Researcher: What surface does this nanobody cover on its target, the DUF86 domain-containing protein?

Target: MAQLSAYSEDLYELVAALDDRGVLRSGEREAWEEGIDDADEISELRTTEEALHKAMLNREGVTEVVSKHTAERTQAFV

Starting nanobody: QVQLVESGGGLVQAGGSLRLSCAASGSTSRIILMGWYRQAPGKQRELVAAIFSKGSIIYADSVKGRFTLSRDNAKNTVYLQMNSLKPEDTAVYYCNVGDGRDYWGQGTQVTVSS

The two are predicted to dock like this:
């Protein structure tokens, strides 16, 4: 519904921000976008977001982008 | 609850191959992703490979070209074919499954001797 669409757009923005920072490898943006599109409900998007955070954990340049995104999300309802 | 059965680890010489498998059972929700992480002593856990339900696959840079992830949807099972193994691949490998919740296997040791 509206919550699912808003969350989906938020994750697209995070993936775009990671890509803009040069964090993502060739083909990864498309793969993450497919995962976002695949979700039928909030819990599936949360699963995808958690996987994204775990996959990016040790990459250079990621901490600032992910930390900002995570901070914004601590105030969101699902 | 999802239960994960991991197999395929062991000791192998550098340049050798191993195949890991992970079967997921008991899920009442659609599985969104399945994959493998690894953790060497004193290091943080890192992604090795993951596959989304629609088939897109992500690999860590350090394994791309050497490891191949594949899936048998009928069995909810993923396989990690590990070729050209190096001593730096030595770690405990954990199966990870997401279906709205996050599930981890108990881990299987892979040791690559030089």
């Amino acid at each position: 519904m509206a919550q699912l669409s808003a969350y989906s757009e938020d994750l697209y923005e995070l993936v775009a921000a990671l890509d803009d920072r040069g964090v993502l490898r060739s083909g990864e943006r498309e793969a993450w976008e497919e995962g976002i599109d695949d979700a039928d409900e909030i819990s599936e998007l949360r699963t995808t977001e958690e996987a994204l955070h775990k996959a990016m954990l040790n990459r250079e340049g990621v901490t600032e982008v992910v930390s900002k995104h995570t901070a914004e999300r601590t105030q969101a309802f699902v | 609850q999802v239960q994960l059965v991991e197999s395929g680890g062991g000791l192998v010489q550098a340049g050798g191959s191993l195949r890991l498998s992970c079967a997921a059972s008991g899920s009442t929700s659609r599985i969104i992703l399945m994959g493998w992480y690894r953790q060497a002593p004193g290091k943080q856990r890192e992604l090795v490979a993951a596959i989304f339900s629609k088939g897109s696959i992500i690999y860590a840079d350090s394994v791309k070209g050497r490891f191949t992830l594949s899936r048998d949807n009928a069995k909810n099972t993923v396989y990690l074919q590990m070729n050209s193994l190096k001593p730096e691949d030595t770690a405990v490998y954990y199966c990870n499954v997401g279906d709205g919740r996050d599930y981890w296997g108990q881990g299987t040791q892979v040791t690559v001797s030089s």

Modeller: A largely helical, acidic surface, with nonpolar spots at the target's Ala31, Trp32 and Ala55. All structures and binding outcomes here are computed, not measured. Numbering runs sequentially along each chain, without an antibody scheme. Mutated residues are always the binder's, and the residues they touch are the target's.

Researcher: The first trial puts isoleucine in place of Leu33, which rests against Thr47 from CDR1. What happens?

Modeller: Predicted affinity rises sharply, and this becomes the running best. Ile33 meets Ala51, while the binder's Lys54 gains a salt bridge to Asp38. Branching nearer the backbone may settle the neighbouring loops differently.

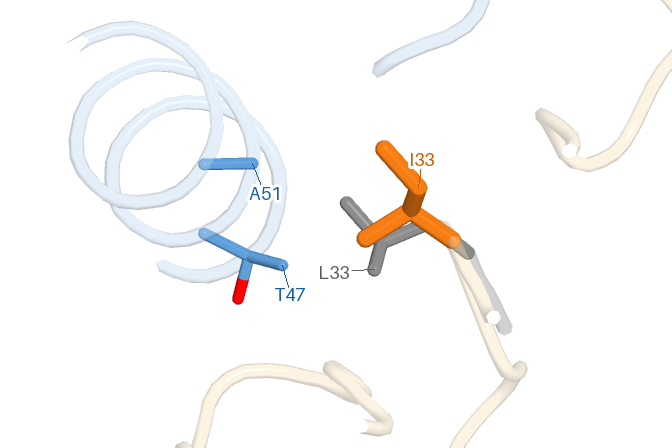
Isoleucine in place of Leu33 near Thr47 and Ala51, with the old side chain gray, the new orange and target residues blue. Each close-up shows one of several predicted models, with close polar atoms joined by dashes; a bond that most other predictions lack is treated as absent in the text.

Researcher: In CDR3, what about valine in place of Gly98 and glutamine in place of Asp99? Both old residues only graze Thr47.

Modeller: This is a better predicted binder, and both mutations carry forward. Val98 sits against Thr47, Gln99 brushes Glu44, and Ile33 leaves Ala51. Added packing or less negative charge near an acidic surface could explain it.

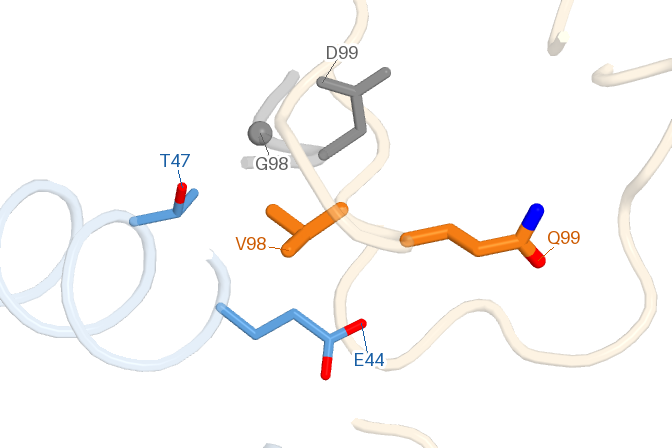
Valine in place of Gly98 and glutamine in place of Asp99, near Glu44 and Thr47.

Researcher: Ser56 in CDR2 touches Ala31 and hydrogen bonds to Glu34. How does tryptophan in place of Ser56 fare?

Modeller: Predicted affinity falls steeply, and no reliable binding arrangement emerges. The large ring probably cannot fit so close to the helix.

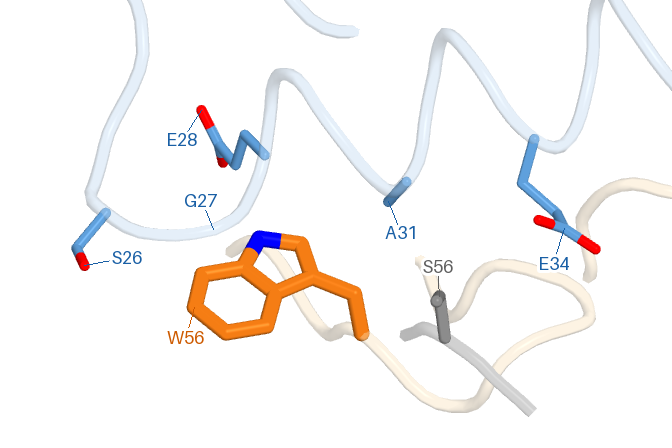
Tryptophan in place of Ser56, near Ala31 and Glu34.

Researcher: And histidine in place of Ser56, together with histidine in place of Ile32, which lies against Asp38 and Glu44?

Modeller: That is a much poorer predicted binder. His56 still bonds to Glu34, and His32 bonds to Thr48 and the Gly35 backbone. However, the binder's Phe52 and Lys54 lose contact with Glu34, so either ring may be displacing CDR2.

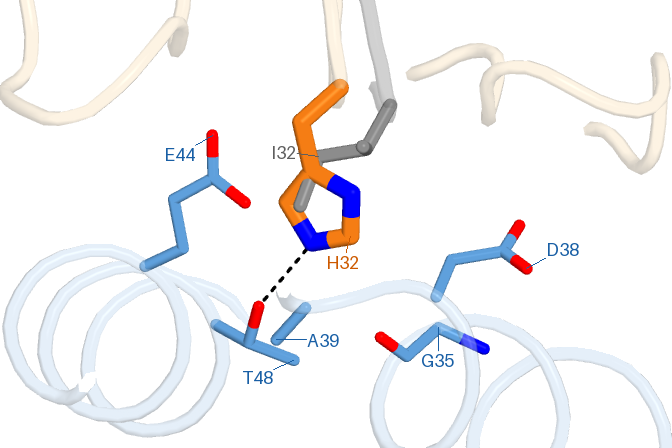
Histidine in place of Ile32, near Gly35, Asp38 and Thr48.

Researcher: What about aspartate in place of Ser56, the hydrogen-bond partner of Glu34?

Modeller: Predicted affinity is far lower, with no dependable model of the complex. A carboxylate would likely repel Glu34.

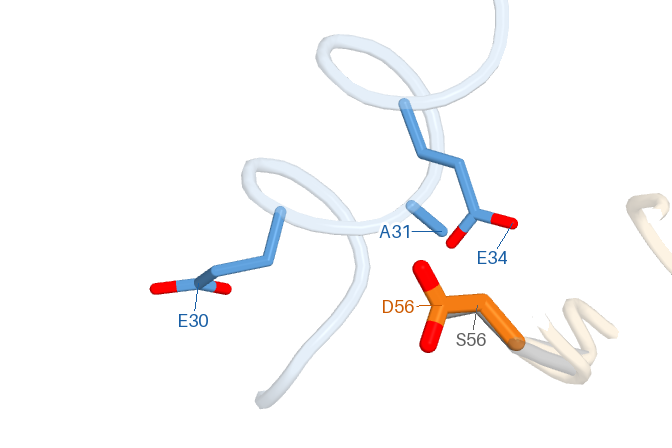
Aspartate in place of Ser56, overlaid on the earlier pose near Glu30, Ala31 and Glu34.

Researcher: And glycine in place of Ser56, at that same spot beside Ala31 and Glu34?

Modeller: Predicted affinity again falls a long way. Gly56 scarcely reaches either residue, and the side-chain hydrogen bond is gone. The position seems to need both small size and a hydroxyl, so serine stays.

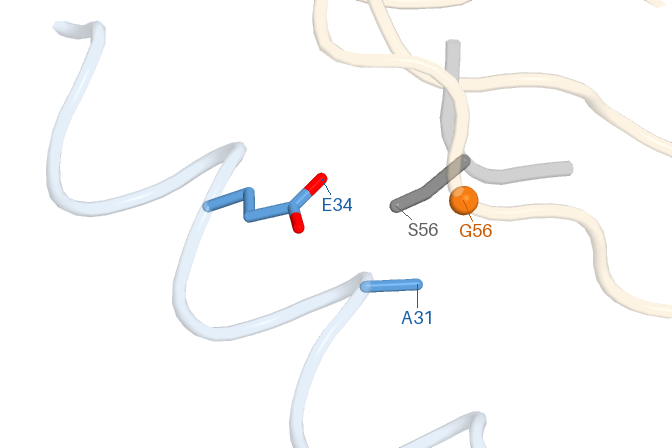
Glycine in place of Ser56, near Ala31 and Glu34.

Researcher: Arg30 in CDR1 bonds to the Asp38 backbone and forms salt bridges with Asp40 and Glu44. Phe52 in CDR2 covers Ala31, Trp32, Glu34 and Gly35. What of tyrosine in place of Arg30 and arginine in place of Phe52?

Modeller: The variant is a far poorer predicted binder and has no convincing placement. It removes a positive charge from an acidic cluster and puts one on a mostly nonpolar patch. Either could be responsible.

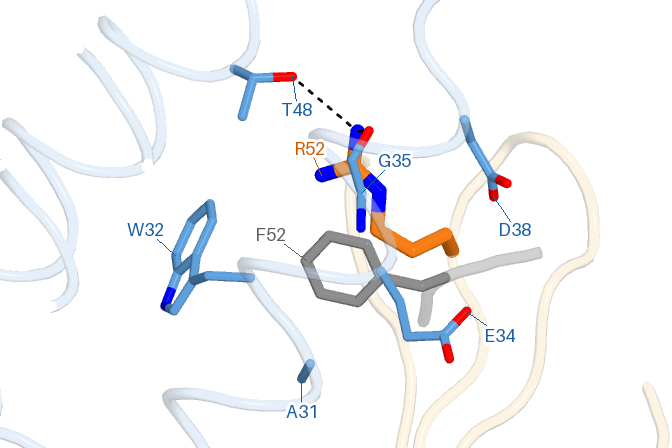
Arginine in place of Phe52, near Ala31, Trp32, Glu34 and Gly35.

Researcher: Suppose we have lysine in place of Arg30, and tyrosine in place of the binder's Lys54, which leans on Glu34 and makes a backbone hydrogen bond to it?

Modeller: Predicted affinity is much lower, and the binding mode is unresolved. Lysine may not reproduce arginine's spread of hydrogen bonds, or tyrosine may sit badly among the acids.

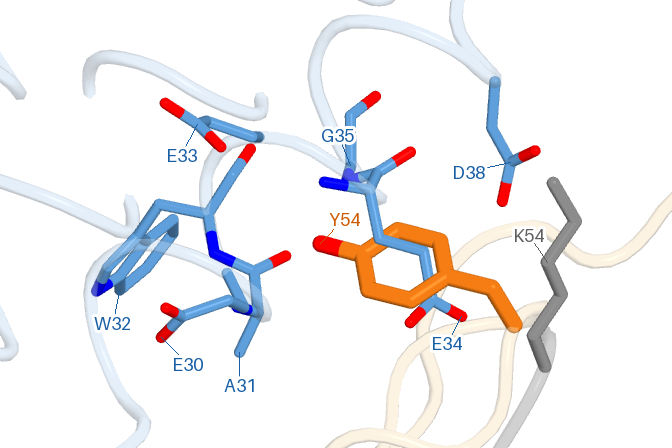
Tyrosine in place of Lys54, overlaid on the earlier pose near Glu34 and Asp38.

Researcher: Tyr59 in CDR2 just skims Glu28 and Arg59. What does leucine in place of Tyr59 do?

Modeller: Predicted affinity is about the same, and tyrosine is kept. Leu59 only brushes Glu28, suggesting this edge position contributes little.

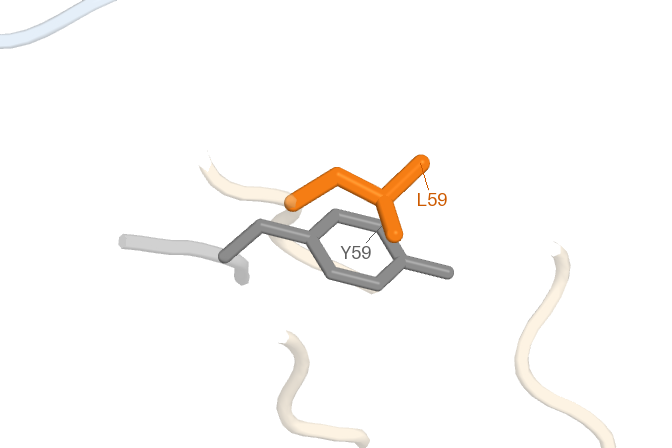
Leucine in place of Tyr59, with no target residue close enough to draw.

Researcher: In CDR3, Gly100 makes backbone hydrogen bonds to Ser43 and Glu44, while Asp102 touches Thr47 and lies near Glu50. What about lysine in place of Gly100 and histidine in place of Asp102?

Modeller: Predicted affinity rises, and both join the running best. Lys100 forms a salt bridge with Glu41. His102 nestles against Thr47, Glu50 and Ala51, hydrogen bonding to Glu50 where aspartate presented a like charge. Better charge matching is a plausible cause, though the pair's effects are not separated.

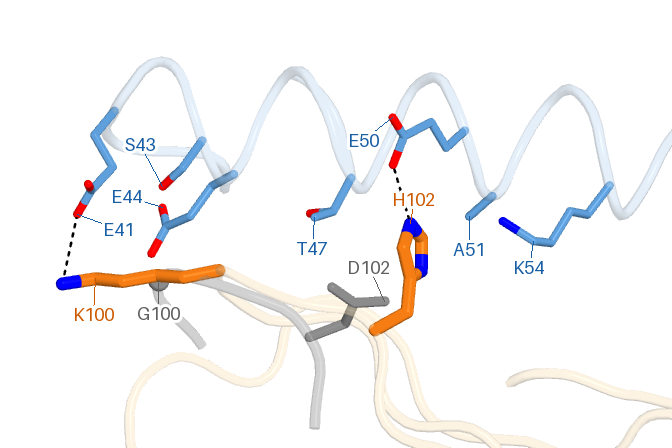
Lysine in place of Gly100 and histidine in place of Asp102, near Glu41, Thr47 and Glu50.

Researcher: Ser53 hydrogen bonds to Asp38, as Ser56 does to Glu34. How do tyrosine in place of Ser53 and arginine in place of Ser56 fare?

Modeller: They make a much poorer predicted binder. Arg56 gains a salt bridge to Glu34, but Tyr53 merely rests on Asp38, and the binder's Lys54 loses its backbone bond to Glu34. Bulk at either position may outweigh the favorable charge.

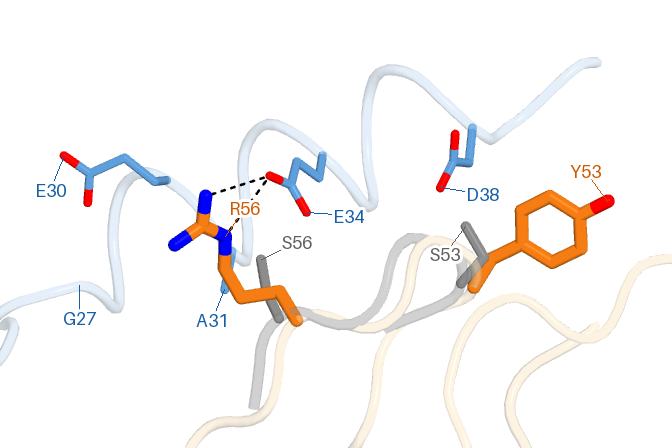
Tyrosine in place of Ser53 and arginine in place of Ser56, near Glu34 and Asp38.

Researcher: Ile33 now contacts Trp32, and Val98 contacts Thr47. What about threonine in place of Ile33 and phenylalanine in place of Val98?

Modeller: Predicted affinity falls heavily, leaving no trustworthy complex. Threonine may offer too little nonpolar surface, or phenylalanine too much bulk.

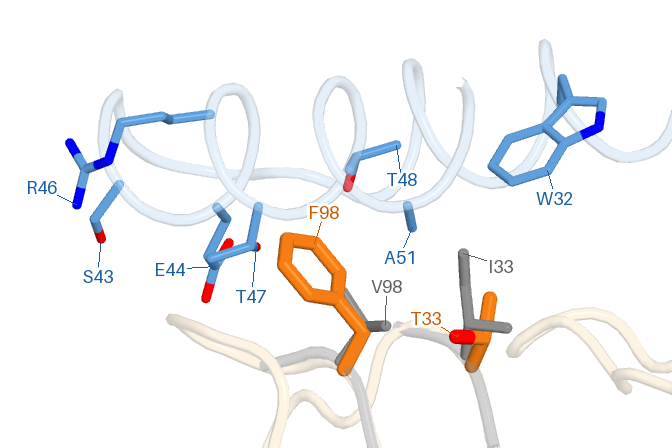
Threonine in place of Ile33 and phenylalanine in place of Val98, overlaid on the earlier pose near Trp32 and Thr47.

Researcher: Ile32 sits against Gly35 and Asp38, and the binder's Lys54 now pairs with Asp37 as well as holding Glu34. What of threonine in place of Ile32 and methionine in place of Lys54?

Modeller: Predicted affinity is far lower, and the placement is uncertain. Lost packing at one position and lost charge at the other are both possible reasons.

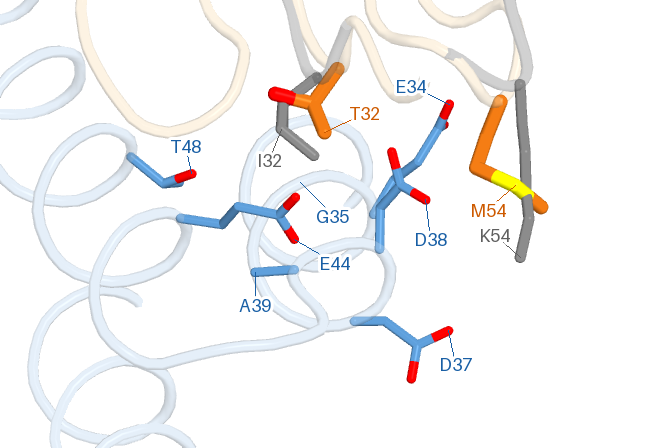
Threonine in place of Ile32 and methionine in place of Lys54, overlaid on the earlier pose near Gly35, Asp37 and Asp38.

Researcher: What about tyrosine in place of Phe52, on the patch from Ala31 to Gly35?

Modeller: It is a far poorer predicted binder, without a reliable docked structure. Only a hydroxyl is added, so the patch probably lacks room or a partner for a polar group.

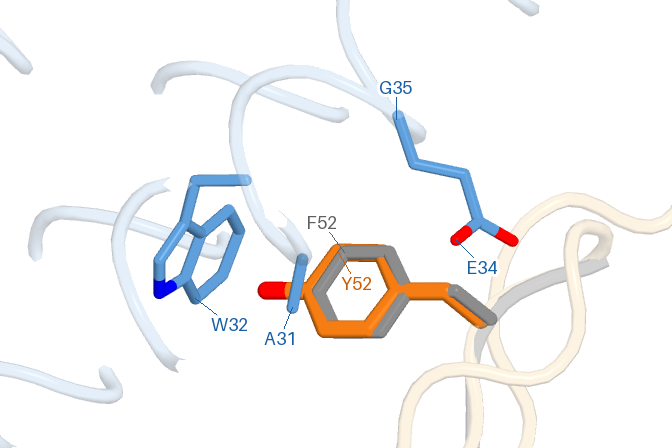
Tyrosine in place of Phe52, overlaid on the earlier pose near Ala31, Trp32 and Gly35.

Researcher: Arg30 forms a salt bridge with Glu44, and Lys100 with Glu41. What follows from serine in place of Arg30 and phenylalanine in place of Lys100?

Modeller: Predicted affinity falls sharply, and no clear binding mode remains. Both positive charges disappear, which likely weakens attraction to this acidic stretch.

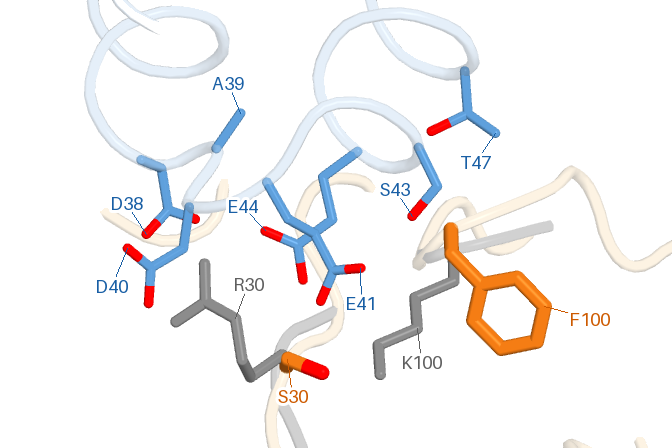
Serine in place of Arg30 and phenylalanine in place of Lys100, overlaid on the earlier pose near Asp40, Glu41 and Glu44.

Researcher: And leucine in place of Val98, which lies against Thr47?

Modeller: Predicted affinity is much lower. Leu98 contacts Ala51 instead. The contacts hardly explain so large a drop, though compact valine may simply fit better.

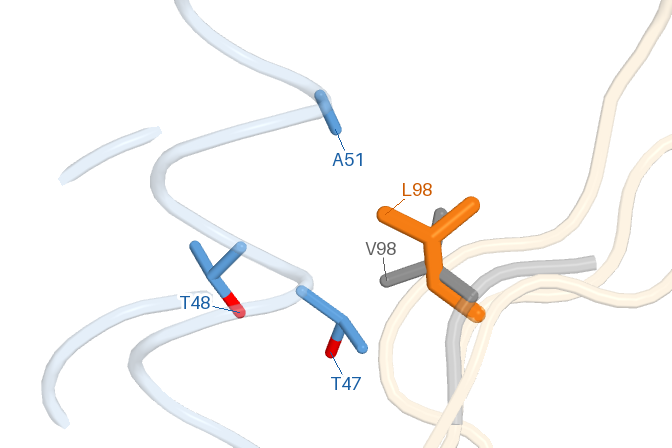
Leucine in place of Val98, near Thr47, Thr48 and Ala51.

Researcher: What about threonine in place of Lys100, the salt-bridge partner of Glu41?

Modeller: Predicted affinity is essentially unchanged, and lysine stays. Thr100 rests on Glu44, so the salt bridge looks dispensable. That hints that His102 drove the earlier paired gain.

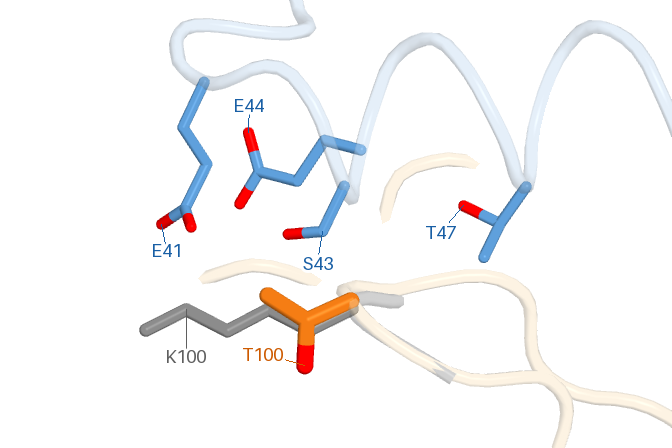
Threonine in place of Lys100, near Glu41 and Glu44.

Researcher: How about serine in place of the binder's Lys54, which holds Glu34 and Asp37, with isoleucine in place of Arg101, which only grazes Thr47?

Modeller: This is a much poorer predicted binder. Ile101 still grazes Thr47, but Ser54 ends up faintly touching Gly27, and the binder's Phe52 and Gly55 lose Glu34. CDR2 appears to have slipped, although either lost charge could contribute.

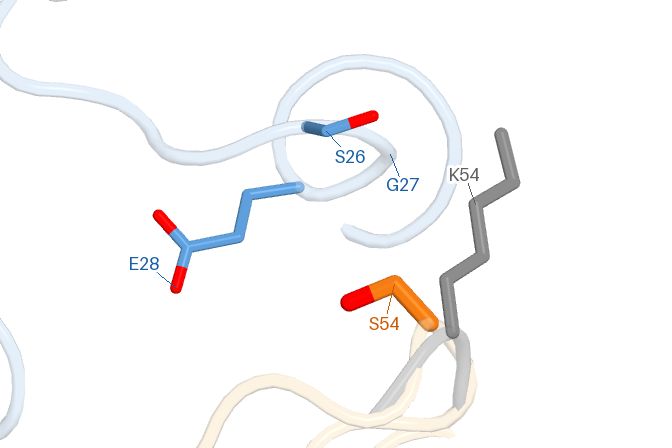
Serine in place of Lys54, with the earlier binder overlaid on the new pose near Ser26, Gly27 and Glu28.

Researcher: Which design is best overall?

Modeller: The one carrying Ile33, Val98, Gln99, Lys100 and His102. Its predicted affinity is far higher than the starting nanobody's, and its interface is modelled with confidence.

Final nanobody: QVQLVESGGGLVQAGGSLRLSCAASGSTSRIIIMGWYRQAPGKQRELVAAIFSKGSIIYADSVKGRFTLSRDNAKNTVYLQMNSLKPEDTAVYYCNVVQKRHYWGQGTQVTVSS

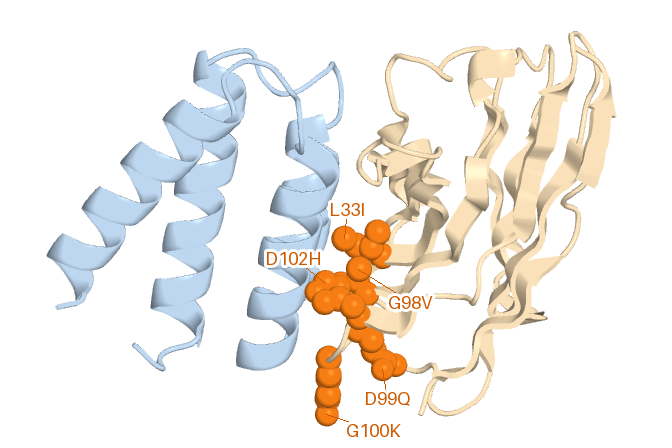
The final complex, with the target pale blue, the binder pale orange and side chains that differ from the start as orange spheres.

Researcher: What does this target want from a binder?

Modeller: The predictions favor a closely fitted CDR2, with nonpolar Phe52 on the target's Ala31 to Gly35 patch and small, polar Ser56 bonded to Glu34. They also favor compact branched side chains: Ile33 against Trp32 and Val98 against Thr47.

The binder's Arg30 and Lys54 supply positive charge to the acidic residues, while Ile32 and Ser53 meet Asp38. All four look worth keeping, though they were only changed in paired mutations. In CDR3, the predictions prefer Gln99 and His102 to the original aspartates, again from paired changes. Binder positions 59 and 100 tolerate some variation.

They argue against extra bulk at 56 or 98, a polar group at 52, and either negative charge or loss of the side chain at 56. A new hydrogen bond or salt bridge seems to be worth little if it unseats CDR2.